# Nanobody replacements against a MATH domain-containing protein

The target, a MATH domain-containing protein from Panicoideae: MSSGPAPTSLLPFGRLAPGVLSGSATRARQATGTHLHRIDGYSLVDGAVATGTAVRSSRFLVGGHQWELLYYPNGVNYLHRGFVSVDLALAGCGEPTATATASYRVTILDYAGNPVHSRIVGPRAFDRRASTWTGVEELVATEELAKTAPFLIKDDRLNVRCDVAVLVVETKTRNKWFMQLDRAINGFR

The starting nanobody: QVQLQESGGGLVQAGGSLRLSCAVSGSGFSILEVGWYRQAPGKQREFVASIDDGGNTDYRDSVKGRFTISRDNAKNTVYLQMNSLKPEDTAVYYCNAEVSVNGNTNLVRDYWGQGTQVTVSS

Computed backbone of the complex, before any changes:
Amino acid sequence: MSSGPAPTSLLPFGRLAPGVLSGSATRARQATGTHLHRIDGYSLVDGAVATGTAVRSSRFLVGGHQWELLYYPNGVNYLHRGFVSVDLALAGCGEPTATATASYRVTILDYAGNPVHSRIVGPRAFDRRASTWTGVEELVATEELAKTAPFLIKDDRLNVRCDVAVLVVETKTRNKWFMQLDRAINGFR
Amino acid sequence: QVQLQESGGGLVQAGGSLRLSCAVSGSGFSILEVGWYRQAPGKQREFVASIDDGGNTDYRDSVKGRFTISRDNAKNTVYLQMNSLKPEDTAVYYCNAEVSVNGNTNLVRDYWGQGTQVTVSS
């Protein structure tokens, strides 16, 4: 019989024949991580590491991507000499995913763990293959850091913290996704 | 000091081949990764291929299967073998080397070469 609803409404939801129905689920979330990068021998690094040279962290995993933090004690290039620069970079030559959408916060901590110099970047696209800069060119003036070093640094150790939030989007067919998700959830803790 | 010298560019007809070389010279460094980039007139510089110190490689999709990157650690030289060249491959090709400084794998810096012209005629 006629069931013509108003033009602004959909037909009533009804049962579907077996094998006709298909479904998918898209999940969007932020995967977060924090990395602490300690530089032992800060005064030596500050005095000896040239403009354009970075002290790199170990690689760390956030959102299915390998990352590394790059600390430039005397600036990323000559335009930013006289400043500390910091970059967060995607790592892993040959990794299948060379791009990510993320935001991060880089922070110099004092020896008690309090934030002193901090900057937030993003959200933005990261591309391991791109030659464009994604970092903080002028986090703090090198003179200011050196002047305040007696109050920030104990045992000649500088602490740099990086907090990363990566956008993760997945679309799965419902059947396989439930089995994989159930195993992943029950496998933690 | 670290210096990069590209060579091997030139004029070639479509379907032809060229081999680019990036020789890395200097003292007090070790090569961590070398990448090839290209820039056509009026366009942004774009990634082509890279190889790291473990031999892992990466390629731009449009060159995959046509270009092969390789390295000769004894000569500190990285090669880009470019086969089946197309007019759209016409560009200045630059190498970029990420190096560790003074035997310190956690002190890193990158250098750029001055480029070599590749012209592919139809």

The site spans target strand residues A54 to R56, E68 and L70, and loops carrying T51 to T53, C93 and R128 to S131. The binder's CDR3 pairs with the strand, its CDR2 meets the C93 loop and nearby arginines, and its framework rests against R129 and S131.

All structures and binding effects here are computed predictions, not laboratory measurements. Numbering is sequential along each chain. Every replacement is made in the binder, starting from the incumbent, the best design so far.

## Trial 1

The backbone of CDR3 residue T105 hydrogen-bonds to target R56. Does T105→F gain or lose affinity?

Prediction: It loses heavily, and the binder can no longer be placed reliably. The bulky ring may disturb the loop where it meets the strand.

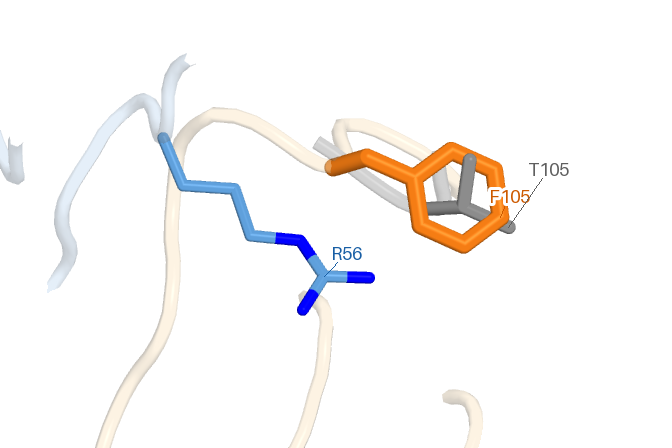
T105→F, overlaid on the earlier pose beside target R56, with the old side chain gray, the new one orange and the target blue. Throughout, dashed lines are the polar contacts of just the one model drawn; the text follows the consensus of the predictions, so the two can differ.

## Trial 2

D52 in CDR2 rests against target C93. What does D52→T do to affinity?

Prediction: It lowers it sharply, leaving the binding mode uncertain. A branched, neutral side chain may fit here less well than aspartate.

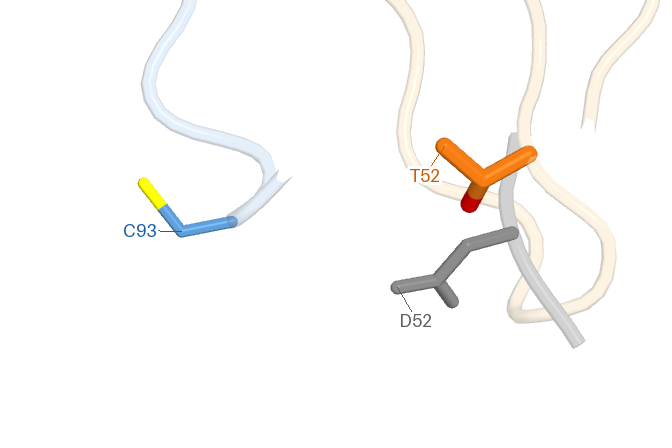
D52→T beside target C93.

## Trial 3

In CDR3, V101 grazes target T53 and L107 lies against target V55. V108 pairs its backbone with target A54 and touches A54 and R56. Is binding increased, decreased or unchanged by V101→I/L107→R/V108→S?

Prediction: Greatly decreased, with no dependable complex. Losing hydrophobic side chains along the strand is a plausible cause, but no replacement is isolated.

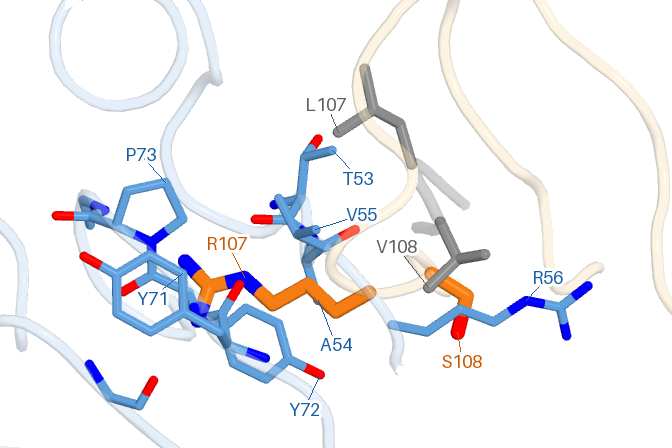
L107→R and V108→S, overlaid on the earlier pose near target T53 to R56.

## Trial 4

Binder L32 in CDR1 brushes target R56, N56 in CDR2 contacts target C93, and T105 bonds to target R56 through its backbone. Does L32→I/N56→S/T105→P gain or lose affinity?

Prediction: It loses a great deal. No trustworthy structure emerges, and the responsible replacement cannot be identified.

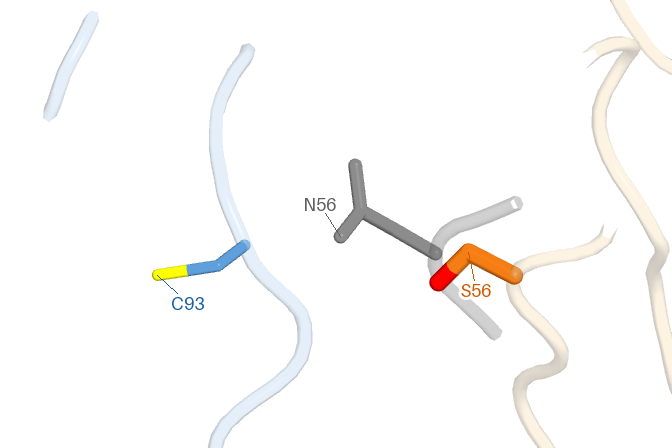
N56→S beside target C93.

## Trial 5

S50 in CDR2 makes only slight contact with target C93. What does S50→Y do to affinity?

Prediction: It lowers it, and the binder's placement becomes doubtful. There may be too little room for tyrosine.

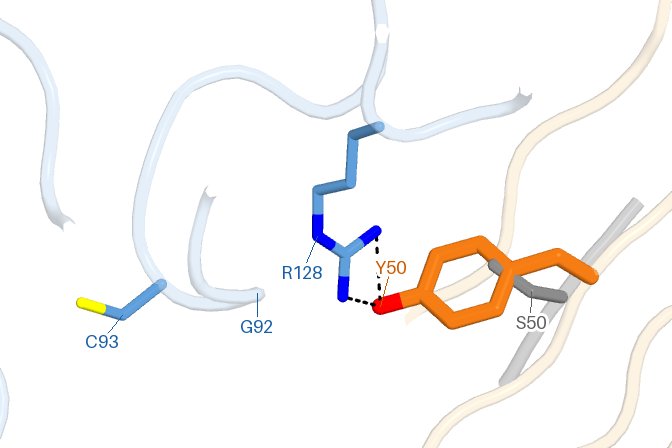
S50→Y near target G92, C93 and R128.

## Trial 6

E98 in CDR3 sits near target E68, which is also negative. Is binding increased, decreased or unchanged by E98→R?

Prediction: Increased. Binder R98 forms a salt bridge with target E68, so the gain probably comes from turning repulsion into attraction. This variant becomes the incumbent.

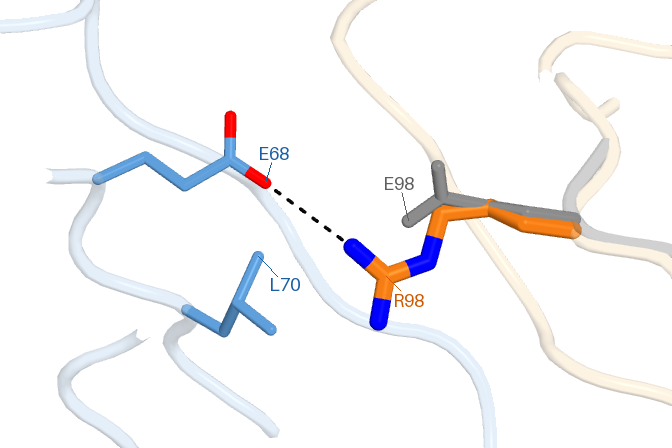
E98→R near target E68 and L70.

## Trial 7

Binder N56 touches target C93, R98 pairs with target E68, and G103 in CDR3 has no lasting contact. Does N56→R/R98→E/G103→E gain or lose affinity?

Prediction: It loses heavily, with no reliable binding mode. Restoring the repulsion with target E68 probably contributes, though the other replacements may too.

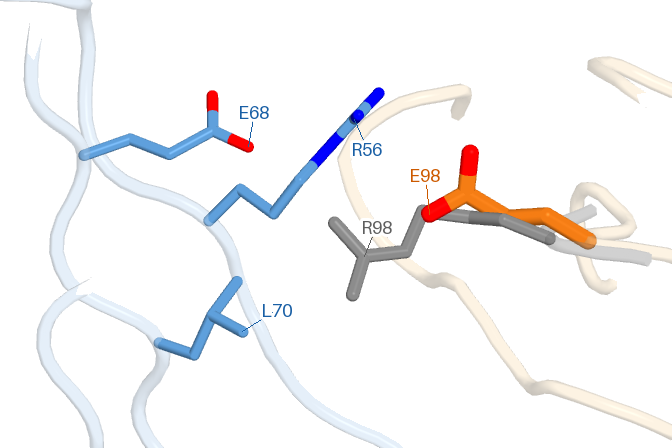
R98→E near target R56, E68 and L70.

## Trial 8

Binder N56 touches target C93, the T105 backbone bonds to target R56, and D110 in CDR3 skims target G52. What does N56→R/T105→P/D110→R do to affinity?

Prediction: It raises it, and all three replacements enter the incumbent. Binder R56 still touches target C93, hydrogen-bonds to its backbone and forms a salt bridge with target E95. P105 keeps the backbone bond, while R110 has no stable contact. Binder E33 leaves target C93, and binder R98 now lies near the like-charged target R56.

The new polar contacts may help, as may a loop stiffened by proline, but the credit cannot be divided. N56→R and T105→P each appeared in a losing combination earlier, so a group's result need not describe its members.

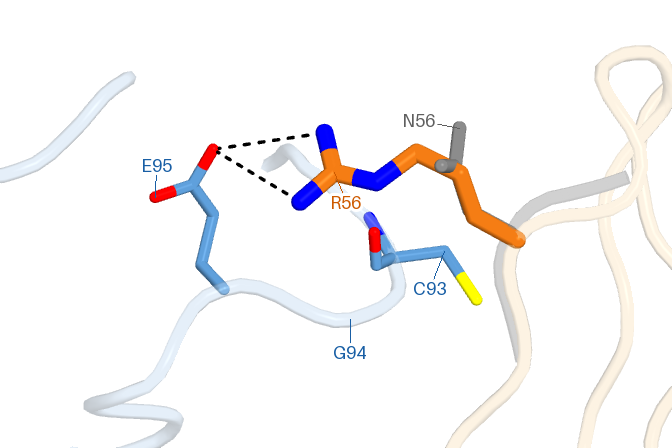
N56→R beside target C93, G94 and E95.

## Trial 9

Binder V101 grazes target T53. Is binding increased, decreased or unchanged by V101→T?

Prediction: Essentially unchanged, so the incumbent stays. T101 has no steady contact, and binder R109 loses its hydrogen bond to target T53. Neither contact seems essential.

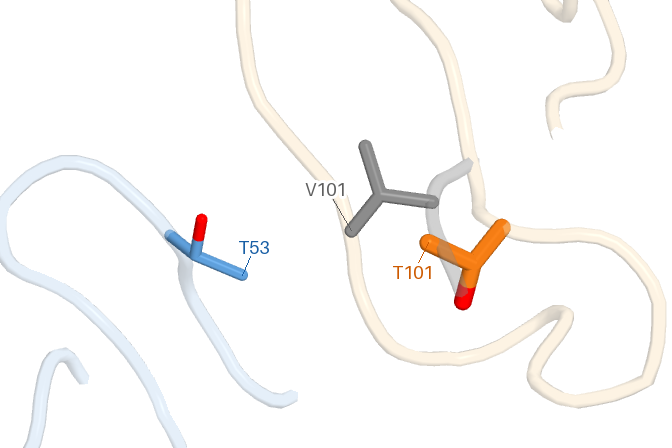
V101→T near target T53.

## Trial 10

N106 in CDR3 pairs backbone to backbone with target R56. Does N106→Y gain or lose affinity?

Prediction: Neither; affinity is about conserved and the incumbent stays. Y106 keeps the pairing, which presumably depends little on the side chain. Binder R45 gains contact with target S131, while binder R109 loses its bond to target T53.

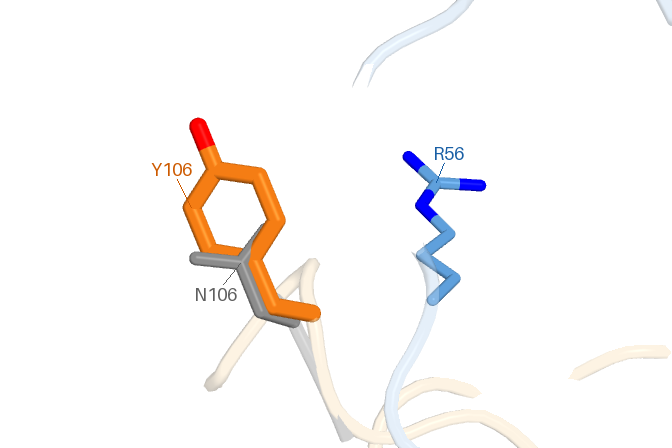
N106→Y beside target R56.

## Trial 11

D58 in CDR2 forms salt bridges with target R128 and R129. What does D58→Y do to affinity?

Prediction: It lowers it sharply. Y58 leans on target P96 and R129, but the salt bridges vanish. Binder D52 loses contact with target C93, binder R56 loses its bond there, and V108 leaves target R56, although R109 settles against target T53. The added packing apparently cannot replace the negative charge.

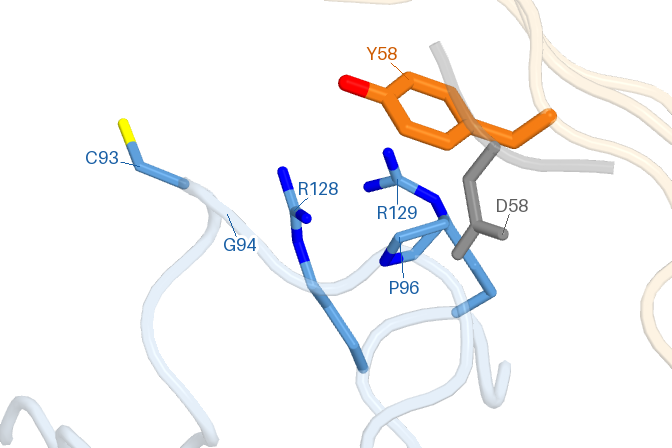
D58→Y among target C93, G94, P96, R128 and R129.

## Trial 12

Binder D58 pairs with target R128 and R129. Is binding increased, decreased or unchanged by D58→K?

Prediction: Greatly decreased, with no credible complex. Lysine removes the acidic partner and is likely repelled by those arginines.

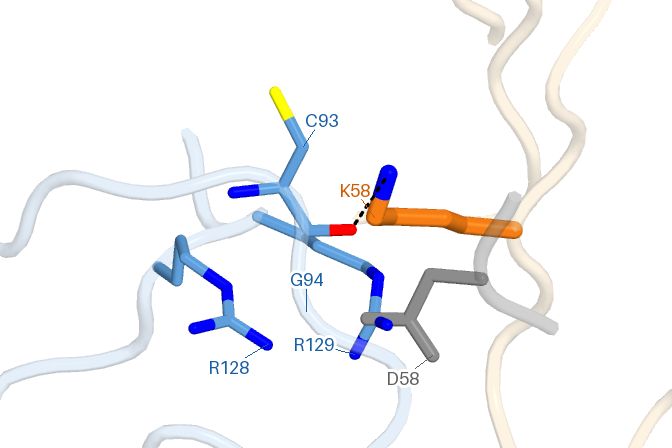
D58→K near target C93, G94, R128 and R129.

## Trial 13

Binder L107 lies against target V55. Does L107→I gain or lose affinity?

Prediction: Neither, so leucine stays. I107 touches target V49 instead, suggesting that one hydrophobic contact can stand in for another. Binder R109 gains packing with target T53, and binder R56 loses its bond to target C93.

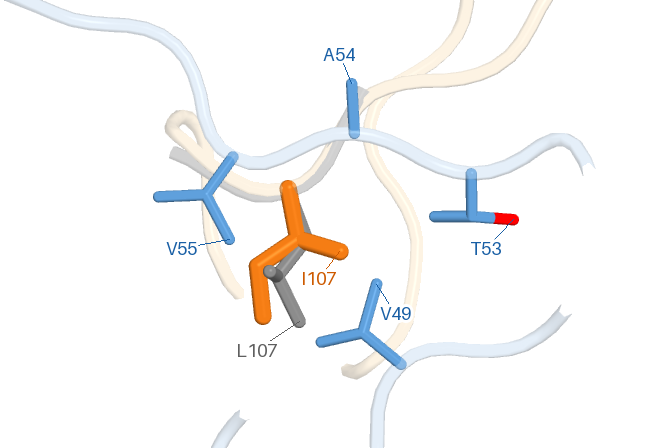
L107→I near target V49 and T53 to V55.

## Trial 14

R109 in CDR3 rests on target G52 and hydrogen-bonds to T53 and the T51 backbone. What does R109→N do to affinity?

Prediction: It leaves it about the same, and arginine stays. N109 lies against target G52 and T53, bonding to T53 and the G52 backbone. This loop seems to need hydrogen bonding more than charge.

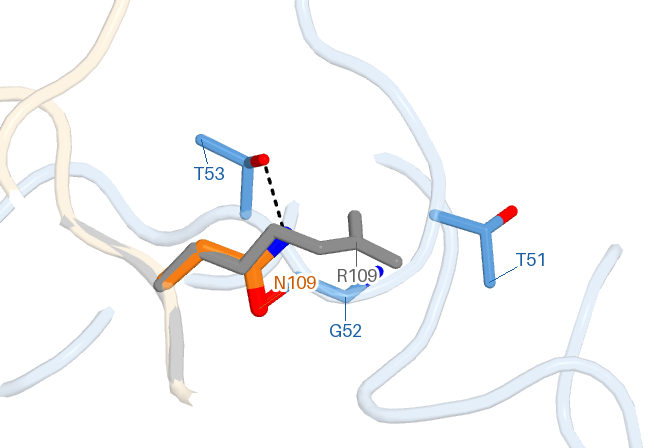
R109→N beside target T51, G52 and T53.

## Trial 15

Binder V101 is only lightly in contact with target T53. Is binding increased, decreased or unchanged by V101→L?

Prediction: Essentially unchanged, so valine stays. L101 sits more firmly on target T53, while binder Y37 loses packing with target R129. As with threonine, the result suggests a peripheral position.

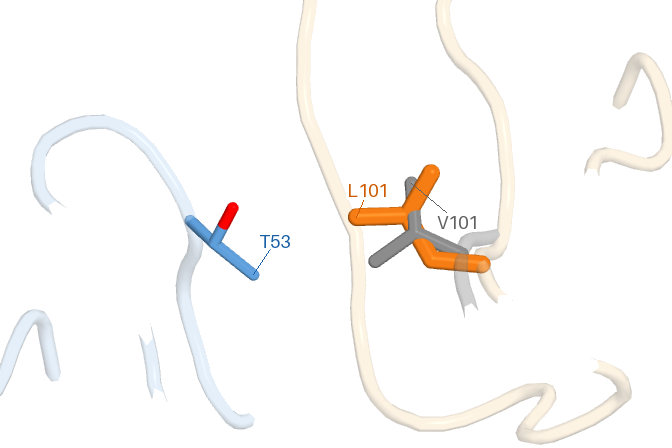
V101→L beside target T53.

## Trial 16

Binder D58 pairs with target R128 and R129, and R98 pairs with target E68 near target R56. V108 bonds to the target A54 backbone and touches A54 and R56. Does D58→T/R98→F/V108→P gain or lose affinity?

Prediction: It loses heavily and cannot be placed with confidence. The salt-bridging charges are gone, and proline lacks the backbone NH used in strand pairing. Any of these could contribute.

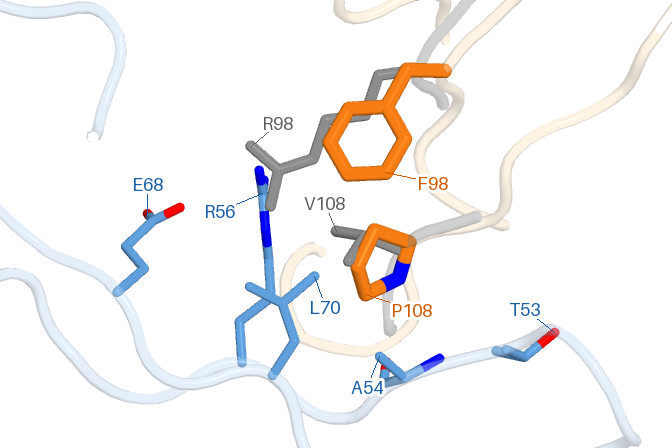
R98→F and V108→P near target T53, A54, R56, E68 and L70.

## Trial 17

Y59 in CDR2 brushes target R129. What does Y59→P do to affinity?

Prediction: It raises it, giving a new incumbent. P59 also just brushes target R129, and binder R98 now lies near the like-charged target R59. These contacts do not explain the gain, though proline might steady the backbone beside binder D58.

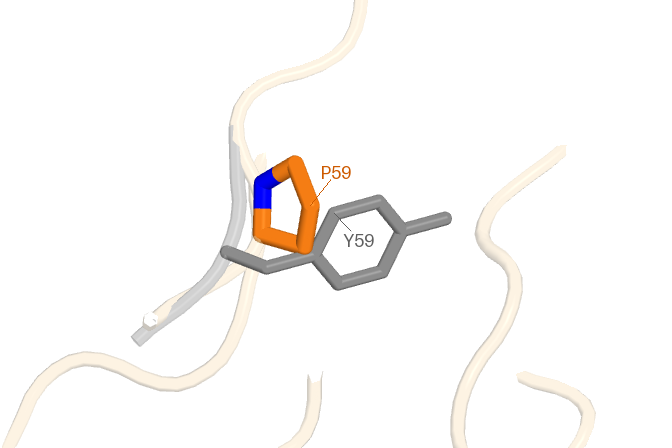
Y59→P, with no target residue close enough to be drawn.

## The resulting design

The best design carries N56→R/Y59→P/E98→R/T105→P/D110→R. It is predicted to bind far better than the start, with a confidently modelled interface.

Its sequence: QVQLQESGGGLVQAGGSLRLSCAVSGSGFSILEVGWYRQAPGKQREFVASIDDGGRTDPRDSVKGRFTISRDNAKNTVYLQMNSLKPEDTAVYYCNARVSVNGNPNLVRRYWGQGTQVTVSS

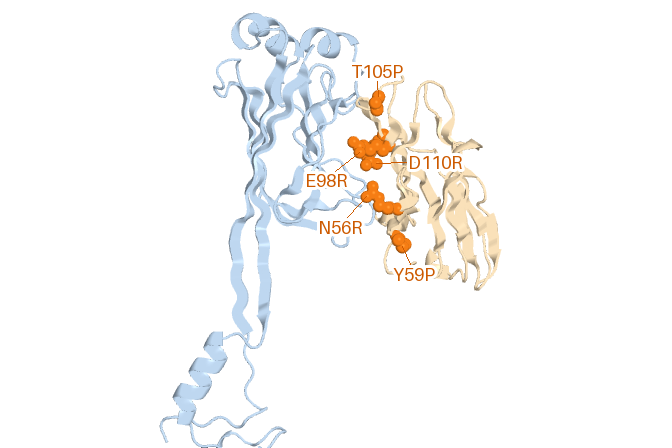
The final complex, with the target pale blue, the binder pale orange and the replaced side chains as orange spheres.

## What this target wants

The predictions favor complementary charges: aspartate at binder position 58 facing target R128 and R129, and arginine at 98 facing target E68. They also favor a CDR3 backbone that bonds to target A54 and R56 through positions 105, 106 and 108, with hydrophobic side chains at 107 and 108 and a hydrogen-bond donor at 109. Binder D52 stays against target C93. Framework Y37, F47 and W112 cover target R129 and S131, though they are never varied.

Proline is favored at binder position 59. R56, P105 and R110 are supported only as a group, and in the final model binder R56 lacks its bonds to target C93 and E95 and sits near target R59. Positions 101 and 106 tolerate the single replacements tried.

The predictions argue against removing or reversing the charge at binder position 58, an acid at 98, threonine at 52, and bulky aromatic side chains at 50 or 105.